Side-chain swaps in a nanobody against a putative cyclase from Leptospira

Target, the putative Leptospira cyclase (possibly a single domain of it): MSHIYLNHLLKSDTPSYANNGKLEINRTRSIKNGDTSNETELLFSNHMGTHIDAPFHFGDDGKALDEYPPDFWICEVPYTIEYFAAPEEILSLEVLFPFLEKIPKNADILILKTGFEKYRTTNLEYYCFQNPAIEPNVGLWLRKNRKLKFFGFDYISLSSRAHRNMGKESHRAFLSETLGGVSIEGDPILLIEDMKLSELGKTLNKLIVSPFLFEKADGAPVTVLAELKN

Starting nanobody, numbered sequentially rather than by an antibody scheme: QVQLQESGGGLVQAGGSLRLSCAASGTTLKRDGAGWYRQAPGKERELVASIFIYGITLYADSVKGRFTISRDNAKNTVYLQMNSLKPEDTAVYYCAVSKIPYSLGKGDVDYWGQGTQVTVSS

Predicted structure:
Amino acid sequence: MSHIYLNHLLKSDTPSYANNGKLEINRTRSIKNGDTSNETELLFSNHMGTHIDAPFHFGDDGKALDEYPPDFWICEVPYTIEYFAAPEEILSLEVLFPFLEKIPKNADILILKTGFEKYRTTNLEYYCFQNPAIEPNVGLWLRKNRKLKFFGFDYISLSSRAHRNMGKESHRAFLSETLGGVSIEGDPILLIEDMKLSELGKTLNKLIVSPFLFEKADGAPVTVLAELKN
Amino acid sequence: QVQLQESGGGLVQAGGSLRLSCAASGTTLKRDGAGWYRQAPGKERELVASIFIYGITLYADSVKGRFTISRDNAKNTVYLQMNSLKPEDTAVYYCAVSKIPYSLGKGDVDYWGQGTQVTVSS
Repeated sequence: MSHIYLNHLLKSDTPSYANNGKLEINRTRSIKNGDTSNETELLFSNHMGTHIDAPFHFGDDGKALDEYPPDFWICEVPYTIEYFAAPEEILSLEVLFPFLEKIPKNADILILKTGFEKYRTTNLEYYCFQNPAIEPNVGLWLRKNRKLKFFGFDYISLSSRAHRNMGKESHRAFLSETLGGVSIEGDPILLIEDMKLSELGKTLNKLIVSPFLFEKADGAPVTVLAELKN
Repeated sequence: QVQLQESGGGLVQAGGSLRLSCAASGTTLKRDGAGWYRQAPGKERELVASIFIYGITLYADSVKGRFTISRDNAKNTVYLQMNSLKPEDTAVYYCAVSKIPYSLGKGDVDYWGQGTQVTVSS
């Protein structure tokens, strides 16, 4: 068994959806400069870098991250789909269905590897503004027909700036209790956005999804530790 | 041009059942959002049930467990099976279709049927 991270390191140049995020990493004490310790202050938007969206993000009646028990964050049956996505592509239910119907009934996390990660360092306009977008009925179908706790992917957000209105509805389809005034069937599926999947070449055995926990968190940066099958 | 033809309405006693049909022409329902709205006298038109591709169905809380929406793509027809009818279900029922494959919200409806009256007597 080998282990990898499926999250990016938070850095001062970490990209954010539509350049809306702020991240400051300030060395406030430095041994090199004569202090007795190295100390750092962080100021960051909680929905940037590799992060997780809680149901509370899109609904006041949704759970925040601090309302889930420890065992919730353990994924024993991960499933990976590879689907190469173009800039601004709409990933519709019709297009994805042949892949989604093969998801095992007991899968607890779905990982979508699109290869869009390659733009994260080479074309920030594509990565932050022109990413692929997920159609809302993908979320509706998954919640009704599977028992997933998480859906993770290697682009900046479930939403795309190119398709903003659809993106809001997509977040509601995955995270909320209702869509368009009617109840959504099945438990919410938490979203892990901006994942590092370039090193994922072998079958996943287990995942630990470890968010930065704070009171009433609507989302947080997340460490994703993956165990690979040999 | 798109046309939606409802049928199956009528008068029924409380506890009874009716099945509404909506046959579409000029469009293919296979990929569209489709469903049923109703409007009781003096009230706003409200969404009752919607159906989308791959078995996605949504219901208003007031009808959940009693009504079932279904679609026959070969006949290009949407159905609403209404069981355990109550006097409160009395309304004109409208077929609705949206070219948006995931929403049948009132502002997203592209085509409306003429409506069919359902009257539930006590």

Every structure and effect on binding described here is a computed best guess, and none was measured.

Variant 1. The Y54D swap in CDR2 was predicted to bind far more weakly than the starting nanobody. The binder's Tyr54 had rested against Leu93, Glu94 and Phe97 on a target helix and made a backbone hydrogen bond with the target's Trp141. With aspartate, the complex could not be modelled reliably. A short, charged side chain probably made a poor substitute for a ring on this largely hydrophobic patch, especially beside the acidic Glu94.

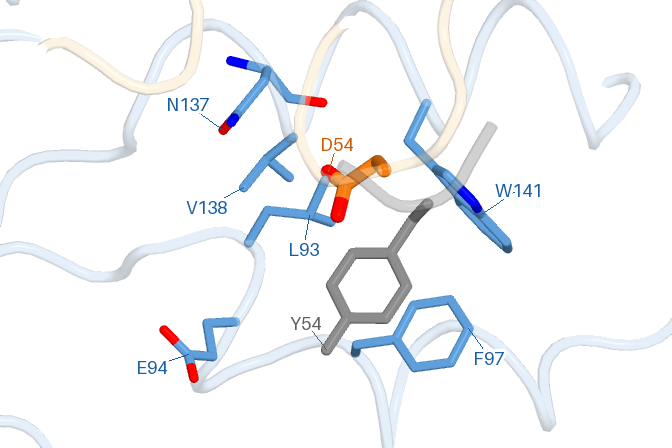
Y54D laid onto the earlier design's pose near the target's Leu93, Glu94, Phe97 and Trp141, with the old side chain gray, the new one orange and target residues blue. In every panel, a dashed line is a polar contact in that particular model; the discussion ignores those that don't recur across predictions.

Variant 2. I56L, also in CDR2, ranked about level with the parent sequence, which was retained. The binder's Ile56 had lain against the target's Asn137, Leu140 and Trp141. Leucine kept Asn137 and Leu140 but lost Trp141, and the binder's Tyr54 lost its hydrogen bond to that tryptophan. A hydrophobic side chain of the same size seemed adequate despite its different branching.

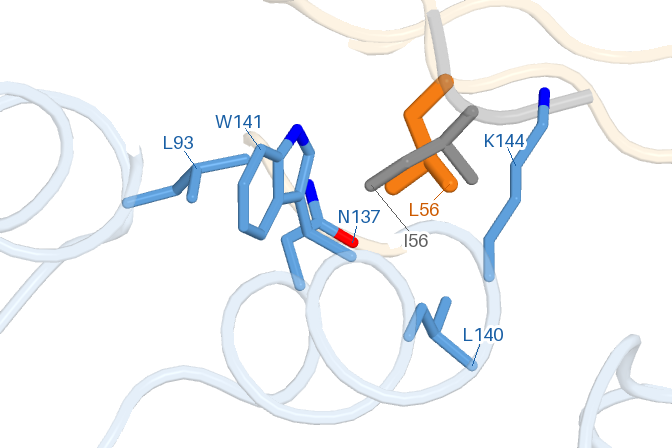
I56L with the target's Asn137, Leu140 and Trp141.

Variant 3. With Y102N in CDR3, the nanobody was expected to be a much weaker binder, and the swap was dropped. The binder's Tyr102 had spread across the target's Glu135, Pro136, Asn137 and Met166, whereas the asparagine variant had no dependable docked position. Proline and methionine offer good surfaces for an aromatic ring, and a small polar amide presumably could not cover them.

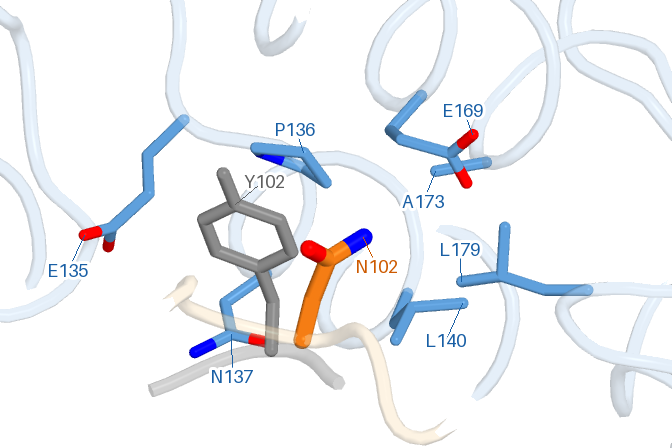
Y102N with the target's Glu135, Pro136 and Asn137.

Variant 4. G55D in CDR2 left predicted binding essentially unchanged and was not adopted. The binder's Gly55 had hydrogen-bonded through its backbone to the target's Lys144. Aspartate only grazed that lysine, forming no salt bridge despite the opposite charges, and the bond between the binder's Tyr54 and the target's Trp141 disappeared. Placing an acid near a base was evidently not enough.

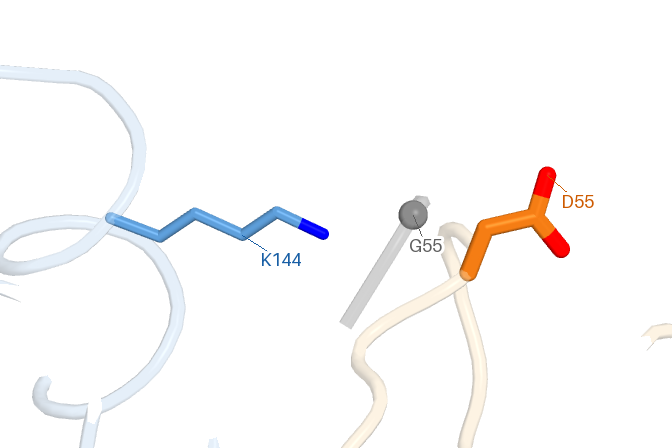
G55D with the target's Lys144.

Variant 5. The CDR3 swap G105R was predicted to bind more tightly and became the parent sequence. The binder's Gly105 had made no consistent contact. Arginine reached a target helix to form a salt bridge with Glu169 and also lay against Gly180 in a target loop. These additions apparently outweighed any repulsion from the target's nearby Arg172.

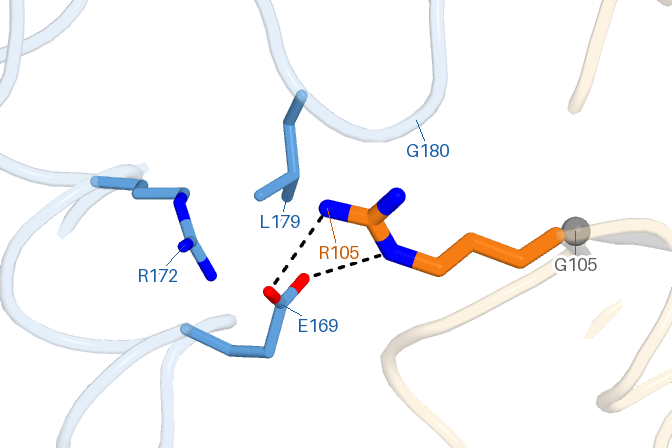
G105R with the target's Glu169, Arg172 and Gly180.

Variant 6. T57I in CDR2 scored below the new parent sequence and was set aside. The binder's Thr57 had formed a hydrogen bond with the target's Lys144, which isoleucine merely brushed. The binder's Arg105 was also no longer close to the target's Arg172. The likeliest cost was leaving the lysine's charged tip without a polar partner at this position.

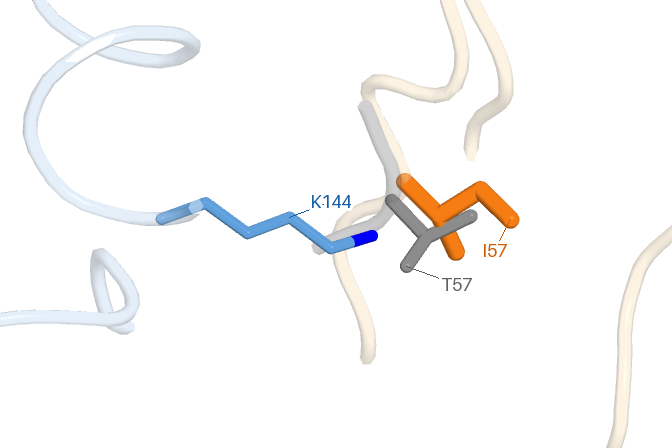
T57I with the target's Lys144.

Variant 7. L58T in CDR2 brought a large predicted loss, so the parent sequence stood. The binder's Leu58 had nestled against Val182 and Ile184 in a target loop, and threonine retained only Val182. Its hydroxyl and branching close to the backbone may have suited this nonpolar spot badly, though the contacts alone did not establish the cause.

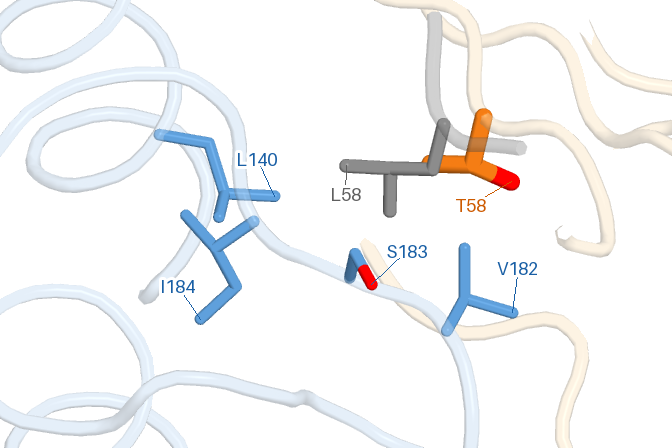
L58T with the target's Val182, Ser183 and Ile184.

Variant 8. Y54V ranked far lower than the parent sequence and was discarded. Valine still touched the target's Leu93 and Phe97 and lay against Trp141, but tyrosine's Glu94 contact and hydrogen bond were gone. Elsewhere, the binder's Ile56 gained the target's Leu93, and the binder's Tyr102 traded the target's Asn137 for Glu169. Taken with Y54D, this suggested that the patch needed the breadth of a ring as well as hydrophobic character.

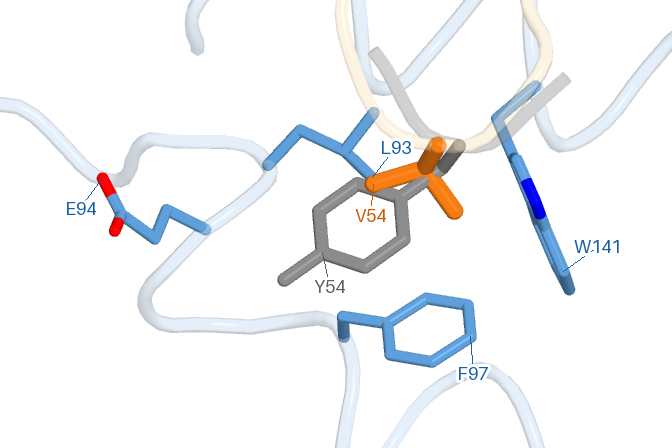
Y54V with the target's Leu93, Glu94, Phe97 and Trp141.

Variant 9. The I56W variant was expected to be a far weaker binder and was not kept. Isoleucine had fitted against the target's Asn137, Leu140 and Trp141, but with tryptophan no trustworthy arrangement of the complex emerged. Since leucine had been tolerated, the probable difficulty was size, with too little room for a rigid indole against this helix.

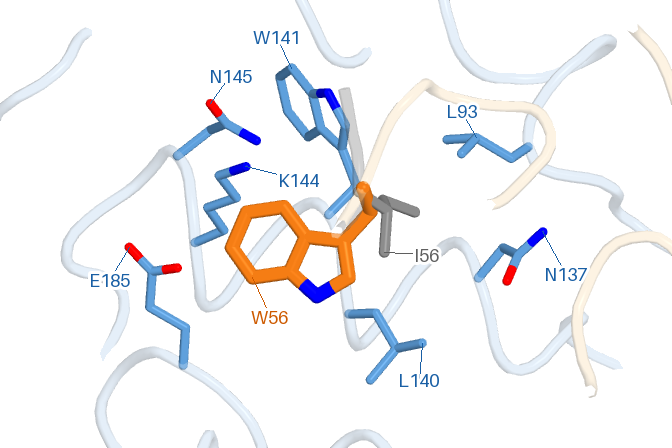
I56W laid onto the earlier design's pose near the target's Asn137, Leu140 and Trp141.

Variant 10. L58G scored about the same as the parent sequence, which remained in place. Glycine gave up leucine's packing with the target's Val182 and Ile184 and only skimmed Val182 and Ser183. The binder's Tyr54 also lost its hydrogen bond to the target's Trp141. The contacts did not explain why removing the side chain was tolerated when threonine was not, but lost packing alone could not account for the L58T result.

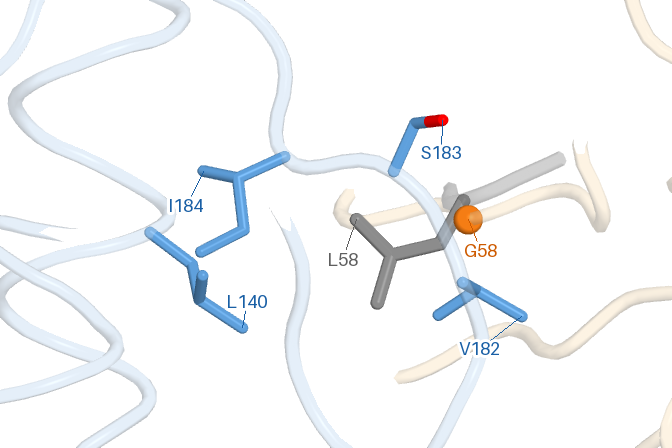
L58G with the target's Val182, Ser183 and Ile184.

Variant 11. Y102W gave a predicted gain and was carried forward alongside G105R. Tryptophan preserved tyrosine's contacts with the target's Glu135, Pro136, Asn137 and Met166 and extended to Glu169. The binder's Arg105 now lay against Glu169 as well as pairing with its charge. Given the loss with asparagine, this site appeared to reward a broad aromatic surface and to have room for a larger one.

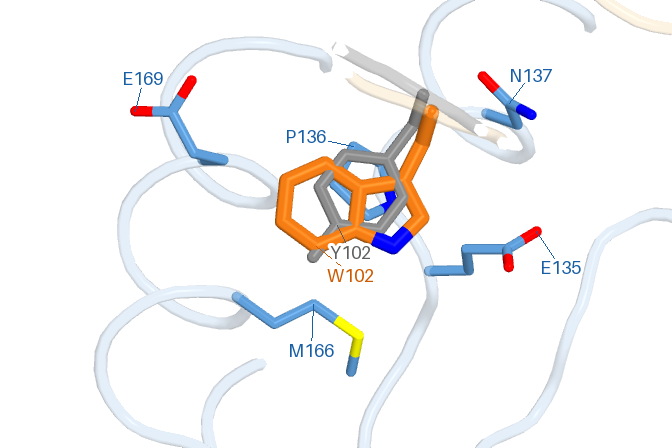
Y102W with the target's Glu135, Pro136, Asn137, Met166 and Glu169.

Variant 12. R31N in CDR1 made no clear difference to predicted binding, and arginine stayed. The binder's Arg31 had formed a salt bridge with the target's Glu94. Asparagine found no lasting partner, and the binder's Tyr54 also lost touch with Glu94. The bridge seemed to contribute little, perhaps because water competes well for such charges.

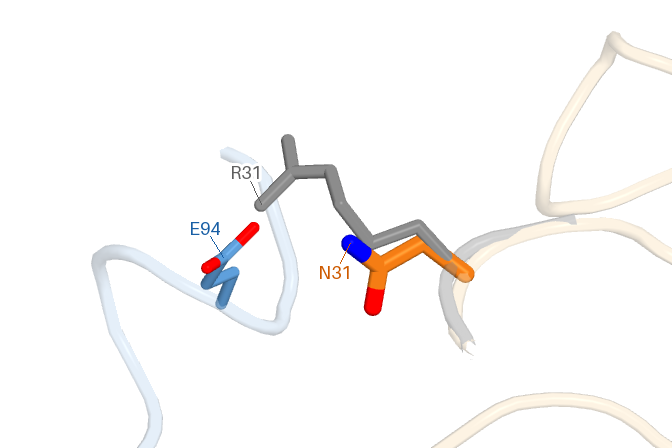
R31N with the target's Glu94.

Variant 13. The T57D variant was expected to be a stronger binder and took over as the parent sequence. Threonine's hydrogen bond to the target's Lys144 became a salt bridge, although the aspartate also sat near the target's like-charged Glu185. Isoleucine, threonine and aspartate together suggested that this position favored a partner for the lysine, preferably an acidic one. The same residue at binder position 55 had formed no such pair, which pointed to the importance of placement.

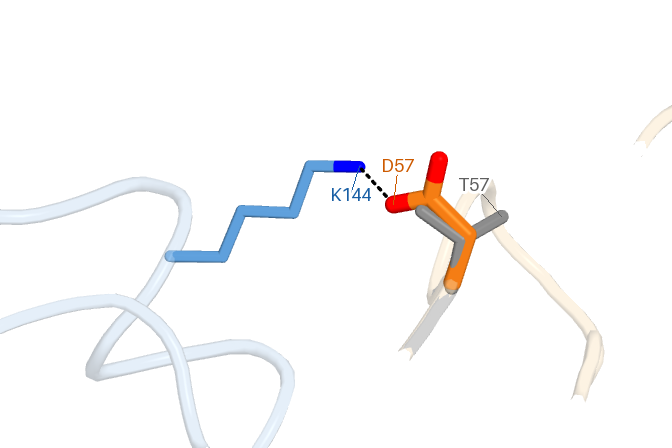
T57D with the target's Lys144.

Variant 14. Y59L in CDR2 was predicted to bind more weakly and went no further. The backbone of the binder's Tyr59 had hydrogen-bonded to the backbone of the target's Ser183. With leucine, only glancing contact with the target's Val182 and Ser183 remained. A side chain can influence a bond it does not make itself, and tyrosine may have helped hold this stretch of backbone in position.

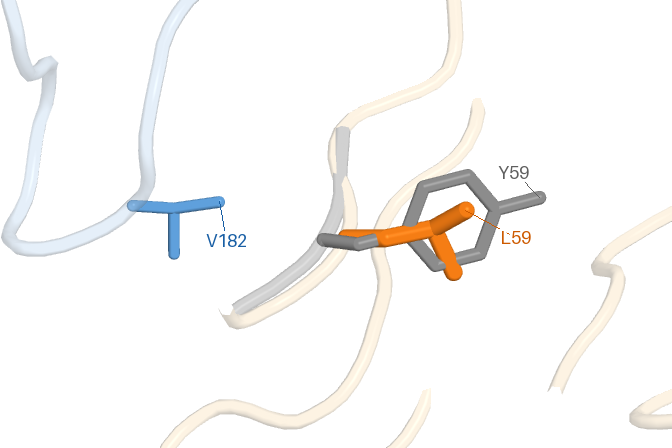
Y59L with the target's Val182.

Variant 15. G55L ranked lower than the parent sequence, so glycine was kept. Leucine preserved the backbone hydrogen bond to the target's Lys144 but added no contact, while the binder's Tyr54 lost its bond to the target's Trp141. That bond had also vanished in G55D with no clear cost, so the contacts left the drop unexplained. A hydrophobic side chain with nothing to cover may have been a liability.

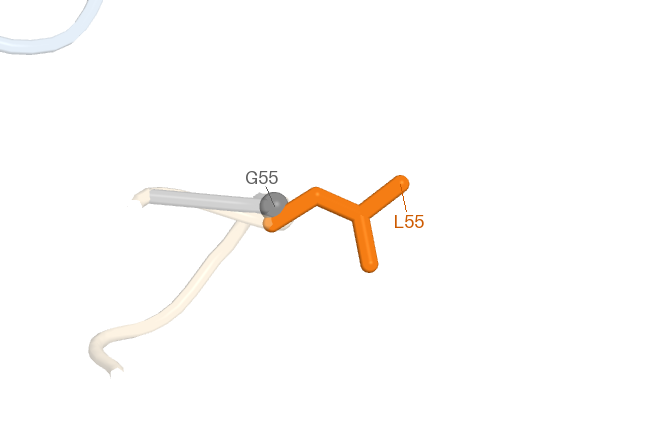
Close-up of G55L, with no target residue near enough to be drawn.

Variant 16. F52Y in CDR2 scored above the parent sequence and replaced it. Neither phenylalanine nor tyrosine made persistent contact with the target, so the interface offered no direct explanation. The added hydroxyl might have helped settle the nanobody's own loops, but that remained conjecture.

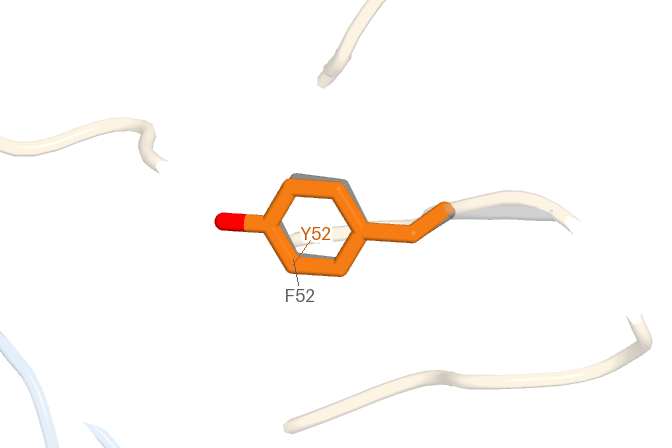
Close-up of F52Y, with no target residue near enough to be drawn.

Variant 17. I56W, now made in the updated parent sequence, again produced a large predicted loss and was dropped. Isoleucine had still been seated against the target's Asn137, Leu140 and Trp141, and tryptophan once more left the binding position uncertain. The swaps adopted since variant 9 had apparently made no extra room here.

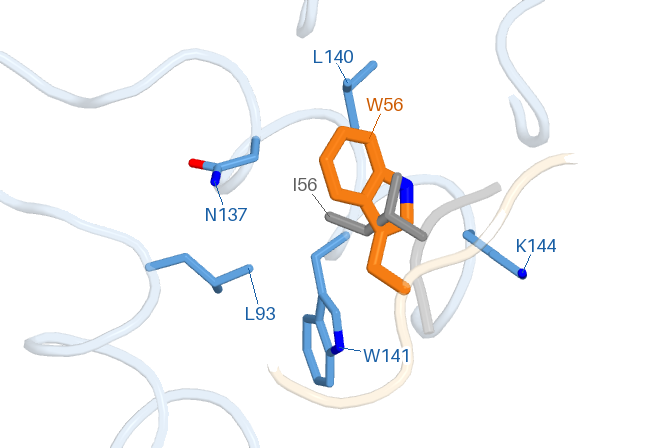
I56W with the target's Leu93, Asn137, Leu140, Trp141 and Lys144.

The best design overall was variant 16, which combined G105R, Y102W, T57D and F52Y. It was predicted to bind far more tightly than the starting nanobody, and its interface was modelled with confidence.

Final sequence: QVQLQESGGGLVQAGGSLRLSCAASGTTLKRDGAGWYRQAPGKERELVASIYIYGIDLYADSVKGRFTISRDNAKNTVYLQMNSLKPEDTAVYYCAVSKIPWSLRKGDVDYWGQGTQVTVSS

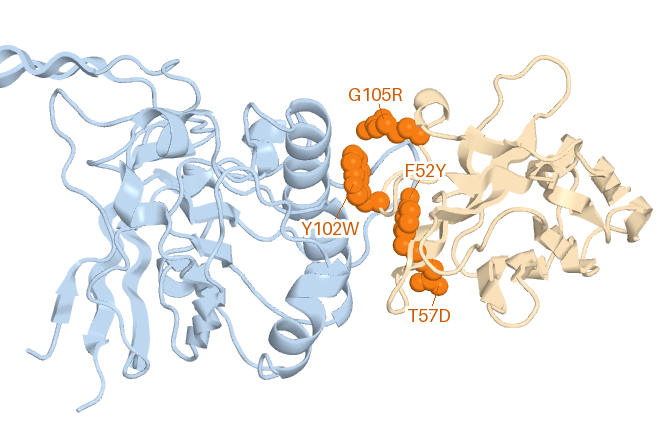
The whole final complex, with the target pale blue, the binder pale orange and the side chains that differ from the start as orange spheres.

Against this target, the predictions favored an interface carried by CDR2 and CDR3, with hydrophobic side chains sized to their sites. Binder position 54 did best with tyrosine over the target's Leu93 and Phe97. Position 56 needed a medium aliphatic residue, isoleucine or leucine, against the helix bearing the target's Asn137 and Leu140. Position 102 favored a large aromatic, especially tryptophan, spanning the target's Pro136, Met166 and Glu169.

The predictions also favored well-placed charges, with aspartate at binder position 57 for the target's Lys144 and arginine at 105 for the target's Glu169, whereas the salt bridge from the binder's Arg31 appeared dispensable. Tyrosine was preferred at binder position 59, where the backbone paired with the target's Ser183, and at 52 for reasons that stayed unclear. The choices to avoid in the binder, by these predictions, were small residues at 54 or 102, tryptophan at 56, isoleucine at 57, leucine at 55 or 59, and threonine at 58, even though glycine was tolerated there.